# Antibody Fv design against a Bacillota MarR-family DNA-binding transcriptional regulator

Target: MDRKEEFYDLMNIIYDVSDKISSYEKNPRTYGTDDLLHMIEAHTIEIIGNNKEITSSEIAKKMYKTKGAVSQTIDKLIQKGLVVKNSHPKDNRKFILELTENGKIVFGHHRRKDETAFDRYLDRLEEYSDEDFKNCKDILCKIFKLNT

Starting Fv, with VH and VL each numbered sequentially: VH: QVQLQQSDAELVKPGASVKISCKASGYTLDDYEMHWVKQKPEQGLEWIGYIYLGDGSTKYNEKFKGKATLTADKSSSTAYMQLNSLTSEDSAVYFCKMEERQYWGQGTTLTVSS VL: DIVMTQSQKFMSTSLGNRVSVTCKASQNVLVNVAWFQQKPGQSPKTLIYSAFIRKSGVPDRFTGSGSGTDFTLTINNVQSEDLAEYFCQQDLSTPETFGGGTKLEIK

Co-folded model of the target and the binder:
């Protein structure tokens, strides 16, 4: 099989994965509280929980989303009592986002779902090396012009 | 309301196998983990593993690999744990636990006796 | 493996007192800690999950606190029915691990 056909097979798999992810995102879930959250809401909480003093602009960059889309997600999370806005400690023109106690519960449960799912995936991938994962990541980032 | 009903106590001989069931009721989703825990008298709780009902994936504590096999029947919301090559060290109470709702089964006492 | 340590195996108290059961994780477990009560011959009963959340039907004299590595179950106004063993568990990472337990005695 030539290089171009192998690459086309790779791209078809990427398209199938994209379809599966889109289908998953349509089904909101709970994460330790009674709040129903879509995938984008849960991932936004993950980013806030992993990054001290993060702004909505920084979230938008990390998620490859517009500022408007992220602002709508943040407003929903604030309405649900999961996120609060505070003044930036070093630049009062900016607001930072922080998790409430309920937001931390969502963060912990989302982390757990990811860790357990990823552990199951890693068990299936025992034959692949860390370098294989690195190479796969490098290829995807070059194709889609992503920053790691 | 979630309820976890485990199968009855078992008395078995060394070398045999046993299969313990845990039926979930009052919960209709299959996107949950059923965990299994071992408790011997005057000892702590030991995590055995779980089965994820969404795709049948399992994860085991290394201590129990080869000893325990976890399966599930989604249509009946029933999880199973099979214990193989039984010895007296396997005599314990075994609990199922639904992770998402923090419910415990009533326990199944296993006695391995010559 | 994440080790959950309950340094006190036994605690003794009187009715109406406040008691605190502690649990330390060997590494950061966020808020992913549950507390269980177990009476002799019974299955464990979840009191607290996500470090803070009382399970439905659990009296409000039971409270949970902590995050990261240090966790506390506090029992206010201890009652005779609180005579039990108390376990913590981290449920962030597999293998999920339990503390060794703390037996509460009432004088």
């Amino acid at each position: 099989m030539d290089r171009k056909e192998e690459f086309y097979d790779l791209m078809n798999i990427i398209y199938d994965v994209s379809d599966k992810i889109s289908s998953y995102e349509k089904n909101p879930r709970t994460y330790g509280t009674d709040d129903l959250l879509h995938m984008i809401e849960a991932h936004t909480i993950e980013i806030i929980g992993n990054n001290k003093e993060i702004t909505s602009s920084e979230i938008a960059k990390k998620m490859y989303k517009t500022k408007g889309a992220v602002s709508q997600t943040i407003d929903k999370l604030i309405q649900k009592g999961l996120v609060v806005k505070n003044s930036h400690p070093k630049d009062n023109r900016k607001f930072i986002l922080e998790l409430t106690e309920n937001g931390k519960i969502v963060f912990g449960h989302h982390r757990r779902k990811d860790e357990t799912a990823f552990d199951r995936y890693l068990d299936r991938l025992e034959e692949y090396s860390d370098e294989d994962f690195k190479n796969c990541k490098d290829i995807l980032c070059k194709i889609f012009k992503l920053n790691t | 309301q979630v309820q976890l009903q485990q199968s009855d106590a078992e008395l078995v001989k060394p070398g045999a196998s046993v299969k313990i069931s845990c039926k979930a009721s009052g919960y209709t989703l299959d996107d949950y983990e059923m965990h299994w825990v071992k408790q011997k008298p005057e000892q702590g709780l030991e995590w055995i593993g779980y089965i994820y009902l969404g795709d049948g994936s399992t994860k085991y504590n290394e201590k129990f690999k080869g000893k325990a096999t976890l399966t599930a029947d989604k249509s009946s919301s029933t999880a199973y744990m099979q214990l193989n090559s039984l010895t007296s060290e396997d005599s314990a109470v075994y609990f199922c636990k639904m992770e998402e709702r923090q419910y415990w089964g009533q326990g199944t006492t296993l006695t391995v006796s010559s | 493996d994440i080790v959950m340590t309950q340094s006190q195996k036994f605690m003794s108290t009187s009715l109406g007192n406040r008691v605190s059961v502690t649990c330390k994780a060997s590494q950061n477990v966020l808020v992913n800690v549950a507390w269980f009560q177990q009476k002799p011959g019974q299955s464990p009963k979840t009191l607290i999950y996500s470090a803070f959340i009382r399970k439905s039907g659990v009296p409000d004299r039971f409270t949970g606190s902590g995050s990261g590595t240090d966790f506390t179950l506090t029992i206010n106004n201890v009652q005779s029915e609180d005579l039990a063993e108390y376990f913590c568990q981290q449920d962030l990472s597999t293998p999920e691990t339990f503390g060794g337990g703390t037996k509460l005695e009432i004088k």

Every structure and binding outcome described here is a computational prediction, not a measurement.

## VL S93G

The replacement VL S93G is predicted to weaken binding. In CDR-L3, Ser93 hydrogen-bonds to target Glu115, whereas the glycine variant cannot be placed reliably on the target. Added loop flexibility may be responsible, and the starting design remains the baseline.

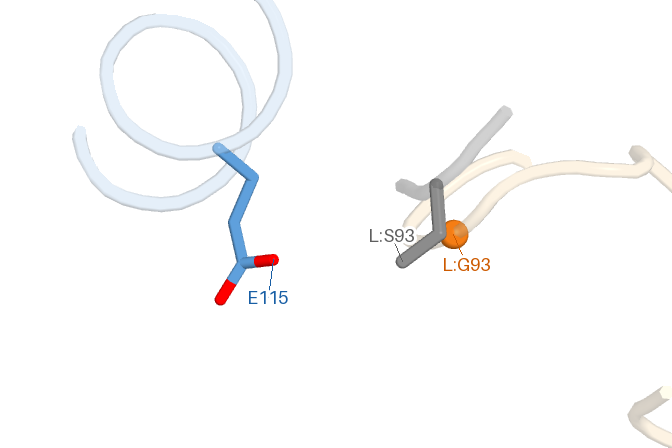
VL S93G beside target Glu115, with the old side chain in gray, the new residue in orange and the target in blue. Here and below, any dashes link polar atoms that lie close in one sampled model; the description keeps to bonds found in a majority of the models.

## VH E33G

VH E33G ranks lower and is dropped. Glu33 in CDR-H1 forms salt bridges with target Arg112 and Arg120, while the variant has no dependable binding geometry. Removing the whole side chain plausibly leaves a gap beside these arginines and loosens the loop.

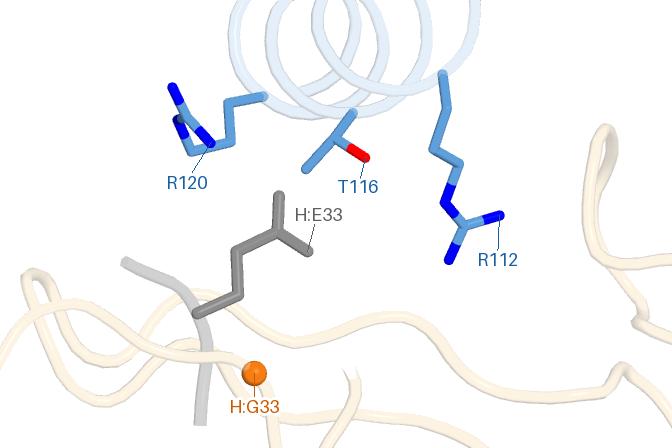
VH E33G with target Arg112, Thr116 and Arg120.

## VL D91Y

VL D91Y is predicted to boost binding and becomes the baseline. Asp91 in CDR-L3 hydrogen-bonds to target Arg112 through its backbone. Tyrosine keeps that bond while also resting against target His109 and hydrogen-bonding to it, which probably explains the gain. Elsewhere, VH Arg101 acquires a salt bridge to target Asp34.

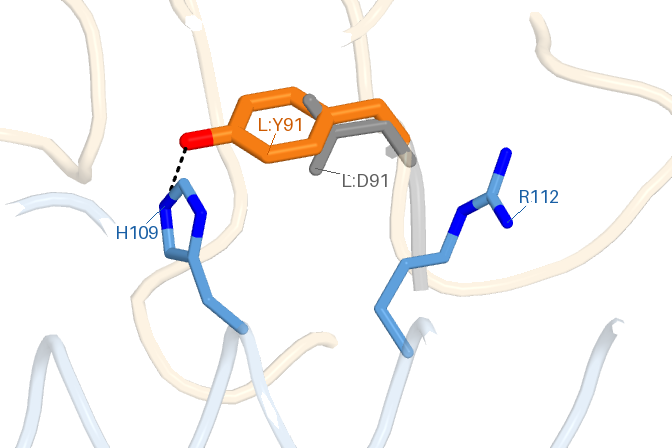
VL D91Y with target His109 and Arg112.

## VH S57A and VL L92G

Together, VH S57A and VL L92G rank far lower, so the baseline stands. VH Ser57 lies against target Arg120 and hydrogen-bonds to Arg124, and VL Leu92 contacts target Arg112. The variant's placement is uncertain. Losing the hydroxyl, losing the leucine's bulk or making CDR-L3 more flexible could each contribute.

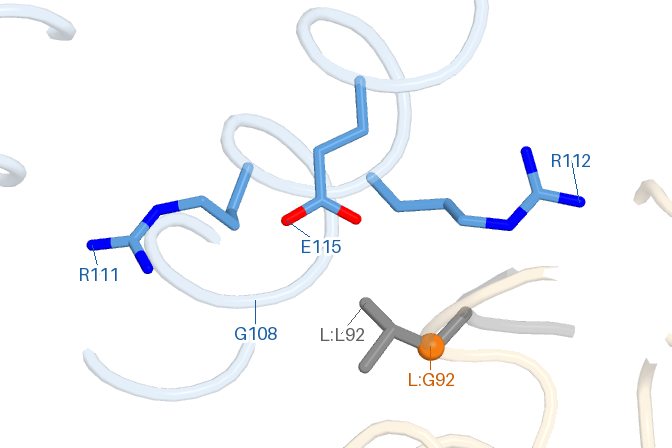
VL L92G with target Gly108, Arg111, Arg112 and Glu115.

## VH Y52F, VL S93T and VL T94N

Predicted binding is little changed by VH Y52F, VL S93T and VL T94N, and none is kept. VH Phe52 meets target Arg120 as tyrosine does, suggesting that the hydroxyl is dispensable. VL residue 93 only grazes the target as either serine or threonine. VL Asn94 gains a hydrogen bond to target Arg112, but VL Phe52 loses contact with target Glu101, so the effects may cancel.

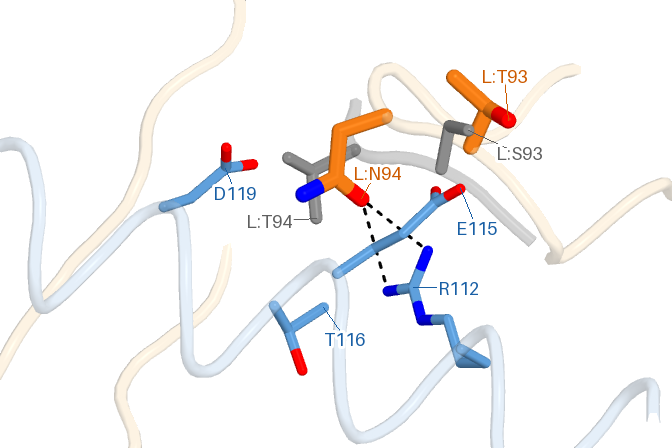
VL T94N and S93T with target Arg112, Glu115, Thr116 and Asp119.

## VH S57Q and VL N32D

Pairing VH S57Q with VL N32D is predicted to diminish binding sharply, and both are discarded. In the baseline, Asn32 of CDR-L1 sits against target Gly108 and hydrogen-bonds to its backbone. No reliable complex emerges for the variant. Aspartate lacks the amide's hydrogen-bond donor and would press a charge against the helix, although glutamine could also disturb the contacts of VH Ser57 with target Arg120 and Arg124.

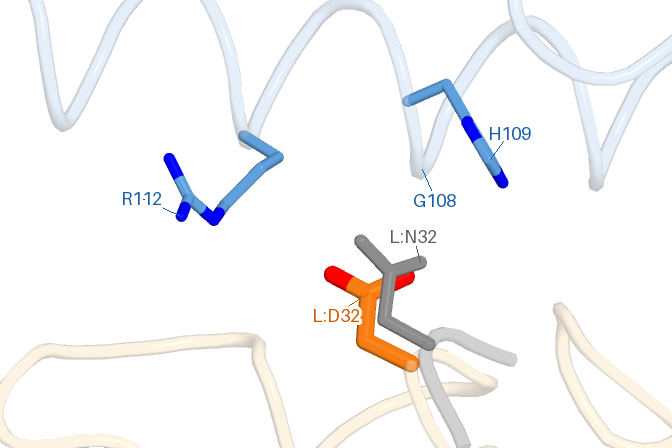
VL N32D overlaid on the baseline pose, with target Gly108, His109 and Arg112.

## VH Y50K, VL S50M and VL Y91Q

The variant carrying VH Y50K, VL S50M and VL Y91Q ranks much lower and is set aside. Each original residue combines close packing with a hydrogen bond: VH Tyr50 at target Arg120, VL Ser50 at target Ile105 and His109, and VL Tyr91 at target His109. Lysine may be repelled by the arginine, but without a trustworthy model of the variant, or separate tests, no single cause can be assigned.

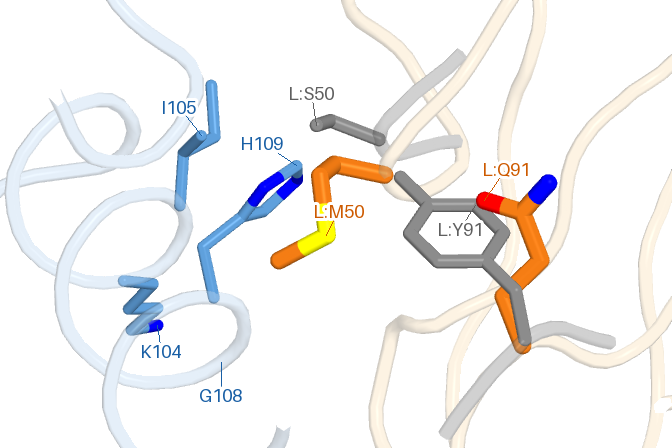
VL Y91Q and S50M overlaid on the baseline pose, with target Lys104, Ile105, Gly108 and His109.

## VL N32V

VL N32V ranks about level with the baseline, which retains asparagine. Valine gives up the hydrogen bond to the backbone of target Gly108 but fits against Gly108 and Arg112. Nonpolar contact appears to compensate for the lost polar one.

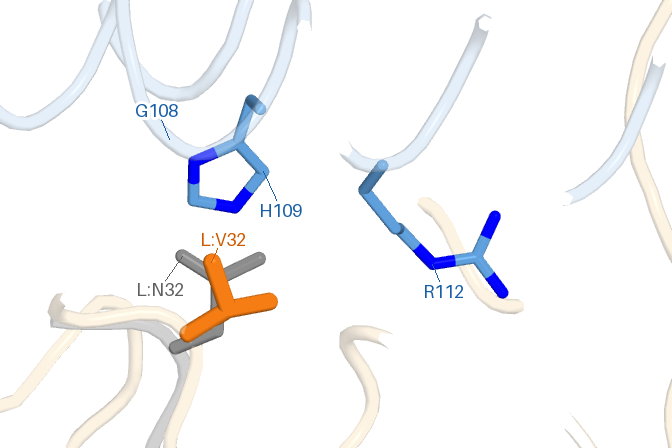
VL N32V with target Gly108, His109 and Arg112.

## VH Y50W

VH Y50W leaves predicted binding essentially unchanged and is not adopted. This CDR-H2 ring still lies against target Arg120 and now reaches Thr116, but the tyrosine's hydrogen bond to Arg120 disappears. So does the salt bridge from VH Glu33 to target Arg112, suggesting that the larger ring costs about as much as it adds.

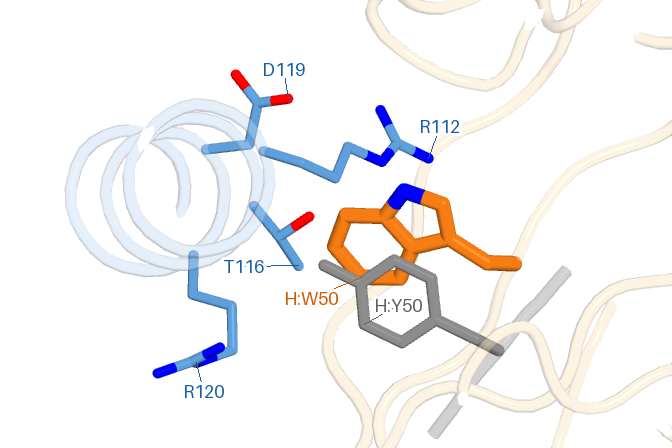
VH Y50W with target Arg112, Thr116, Asp119 and Arg120.

## VH S57E, VL S93A and VL E96S

With VH S57E, VL S93A and VL E96S, the ranking hardly moves and the baseline holds. VH Glu57 forms salt bridges with target Arg120 and Arg124, while VL Ser96 forfeits the glutamate's bridge to target Arg112. That arginine gains a hydrogen bond from VH His35, and VL Ala93 stays peripheral. Charge pairing seems to be redistributed without net benefit.

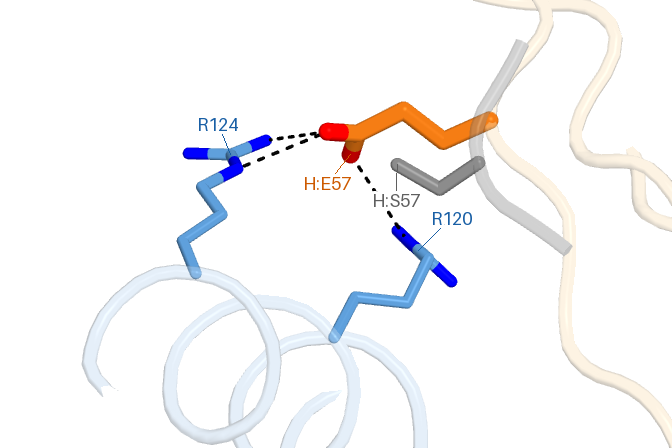
VH S57E with target Arg120 and Arg124.

## VH Y50E and Y52E

VH Y50E and Y52E are predicted to weaken binding greatly, so the tyrosines stay. Both rings lie against target Arg120, and Tyr50 also hydrogen-bonds to it. The glutamate variant finds no convincing orientation. Opposite charge apparently cannot replace aromatic surface here, perhaps because the new acids crowd a site that already includes VH Glu33 and Asp55.

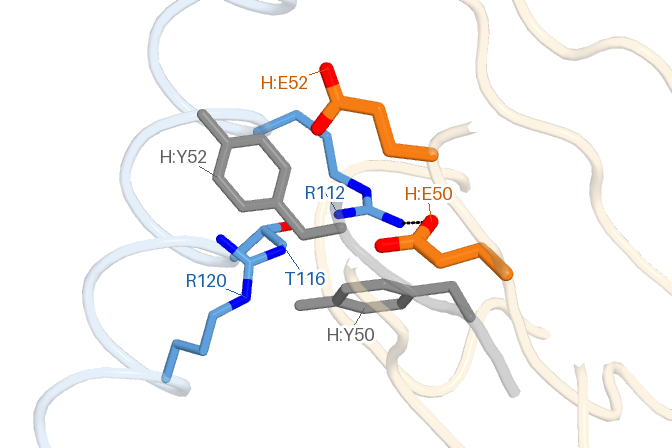
VH Y50E and Y52E with target Arg112, Thr116 and Arg120.

## VH E33N, E99D and E100D

The combination of VH E33N, E99D and E100D ranks about the same and is not carried forward. VH Asn33 loses the salt bridges to target Arg112 and Arg120. In CDR-H3, Asp99 still pairs with target Arg112, and Asp100 trades a hydrogen bond to target Thr30 for bonds to His109 and the Gly32 backbone. These, with a new bridge from VH Asp31 to target Lys113, may offset the loss.

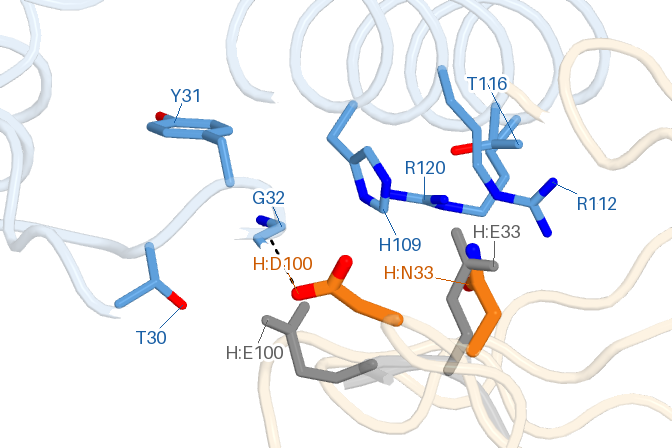
VH E33N and E100D with target residues including Thr30, Gly32, His109, Arg112 and Arg120.

## VH S57Y

VH S57Y is predicted to strengthen binding and enters the baseline. The CDR-H2 tyrosine keeps serine's contact with target Arg120, gives up the hydrogen bond to Arg124, and both touches and hydrogen-bonds to Asp123. Its longer reach and broader surface probably help. Nearby, VH Asp55 switches from target Arg124 to Arg120, which loses its contacts with VH Glu33 and Tyr52.

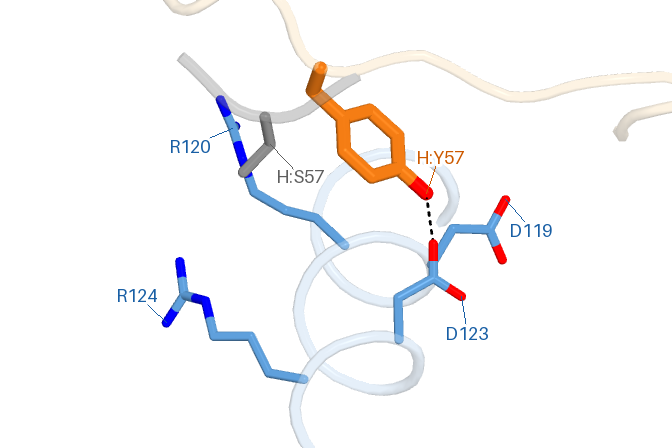
VH S57Y with target Asp119, Arg120, Asp123 and Arg124.

## VH D55G, VL S50H and VL L92I

No clear change in binding is predicted for VH D55G, VL S50H and VL L92I, and the baseline is retained. VH Gly55 loses the salt bridge to target Arg120. VL His50 stays against target Ile105 without serine's hydrogen bond to His109, and VL Ile92 meets target Arg111 as leucine does. New contacts from VH Glu33 and Tyr50 to target Thr116 may make up the difference.

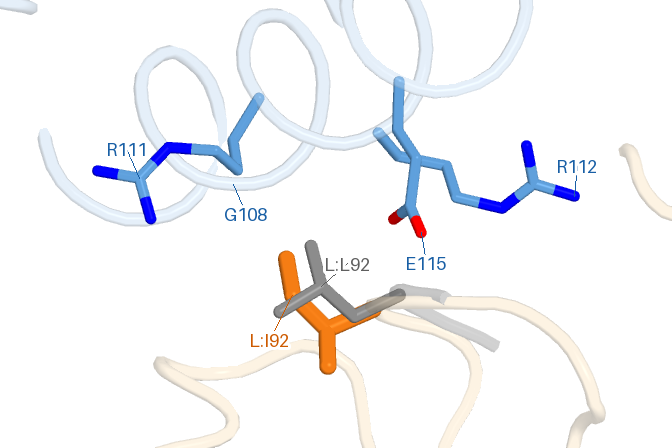
VL L92I with target Gly108, Arg111, Arg112 and Glu115.

## VL V31M, L92Y and S93K

The variant with VL V31M, L92Y and S93K ranks higher and becomes the baseline. The direct contacts do not explain why: VL Met31 still meets target Lys104 and Ile105, VL Tyr92 still meets target Arg111, and VL Lys93 loses serine's hydrogen bond to target Glu115. Elsewhere, VH gains contacts with target Arg29, Arg120 and Arg124, while VL Asn32 loses its hold on target Gly108. The credit belongs to the group.

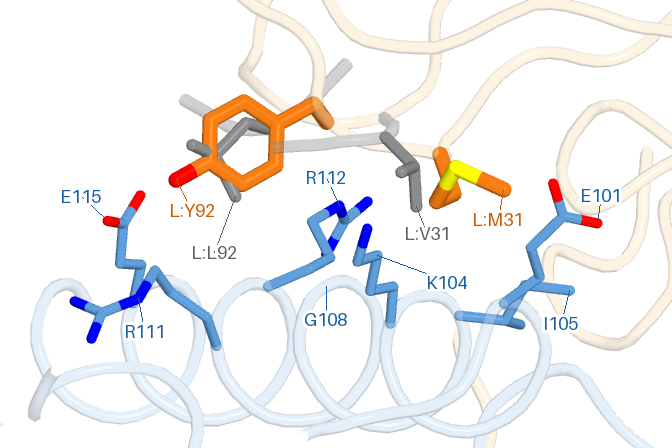
VL L92Y and V31M with target residues including Lys104, Ile105, Arg111 and Arg112.

## VH R101K and VL N32V

VH R101K with VL N32V is predicted to boost binding, and both are kept. VH Lys101 preserves the salt bridge to target Asp34. VL Val32 settles against target Gly108 and His109, which asparagine only skims in this baseline, and VL Leu30 and Tyr92 gain contact with target Arg111 and Arg112, respectively. VH contacts with target Arg29 and Thr30 lapse. Valine may be more useful now that it displaces no hydrogen bond, but its effect cannot be separated from the lysine's.

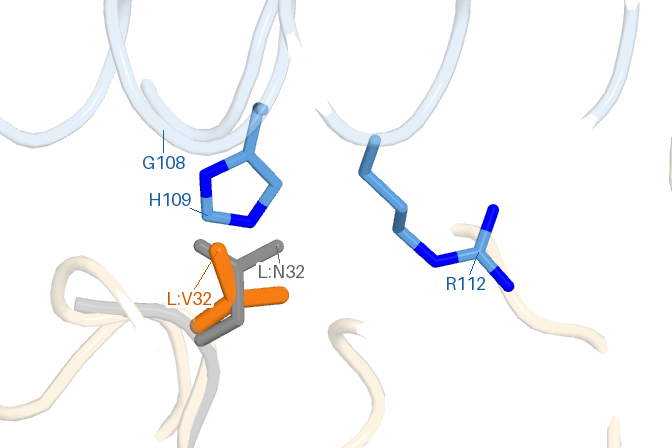
VL N32V with target Gly108, His109 and Arg112.

## The resulting design and what the target favors

The best design ranks far higher than the start and has a confidently predicted interface. It carries VH S57Y and R101K with VL V31M, N32V, D91Y, L92Y and S93K.

Final Fv: VH: QVQLQQSDAELVKPGASVKISCKASGYTLDDYEMHWVKQKPEQGLEWIGYIYLGDGYTKYNEKFKGKATLTADKSSSTAYMQLNSLTSEDSAVYFCKMEEKQYWGQGTTLTVSS VL: DIVMTQSQKFMSTSLGNRVSVTCKASQNVLMVVAWFQQKPGQSPKTLIYSAFIRKSGVPDRFTGSGSGTDFTLTINNVQSEDLAEYFCQQYYKTPETFGGGTKLEIK

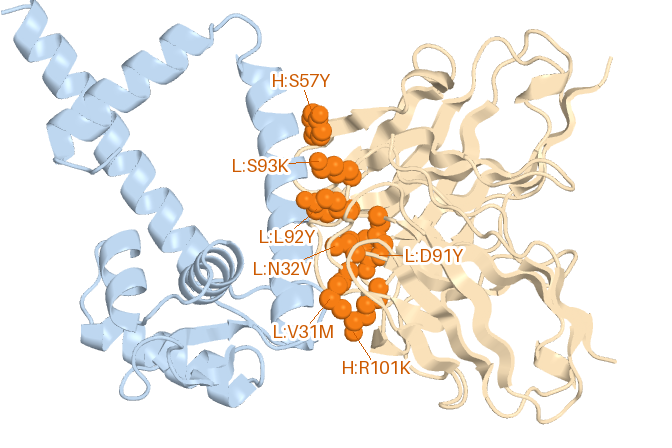
The whole final complex, with the target in pale blue, the binder in pale orange and side chains that differ from the start as orange spheres.

The predictions favor aromatic and nonpolar contact along the target's helical face, supported by charge pairing. The clearest preferences are for tyrosines that both pack and hydrogen-bond: VL Tyr91 at target His109 and VH Tyr57 at target Arg120 and Asp123. VL Leu30, Met31, Val32, Phe52, Ile53 and Tyr92 cover the target from Glu101 to Arg112, although their individual contributions are less certain.

In the favored model, acidic VH Glu33, VH Glu99 and VL Glu96 surround target Arg112, and VH Asp55 pairs with target Arg120. Basic VH Lys59 and Lys101 meet target Asp119 and Asp34, respectively. Some salt bridges appear expendable when other contacts form, and VL position 93 accepts varied side chains.

The predictions disfavor glycine at VH 33 or VL 93, and acids in place of the rings at VH 50 and 52 together. Lysine at VH 50, aspartate at VL 32, glutamine at VL 91 and glycine at VL 92 also warrant caution, though each ranks poorly in combination and is untested alone.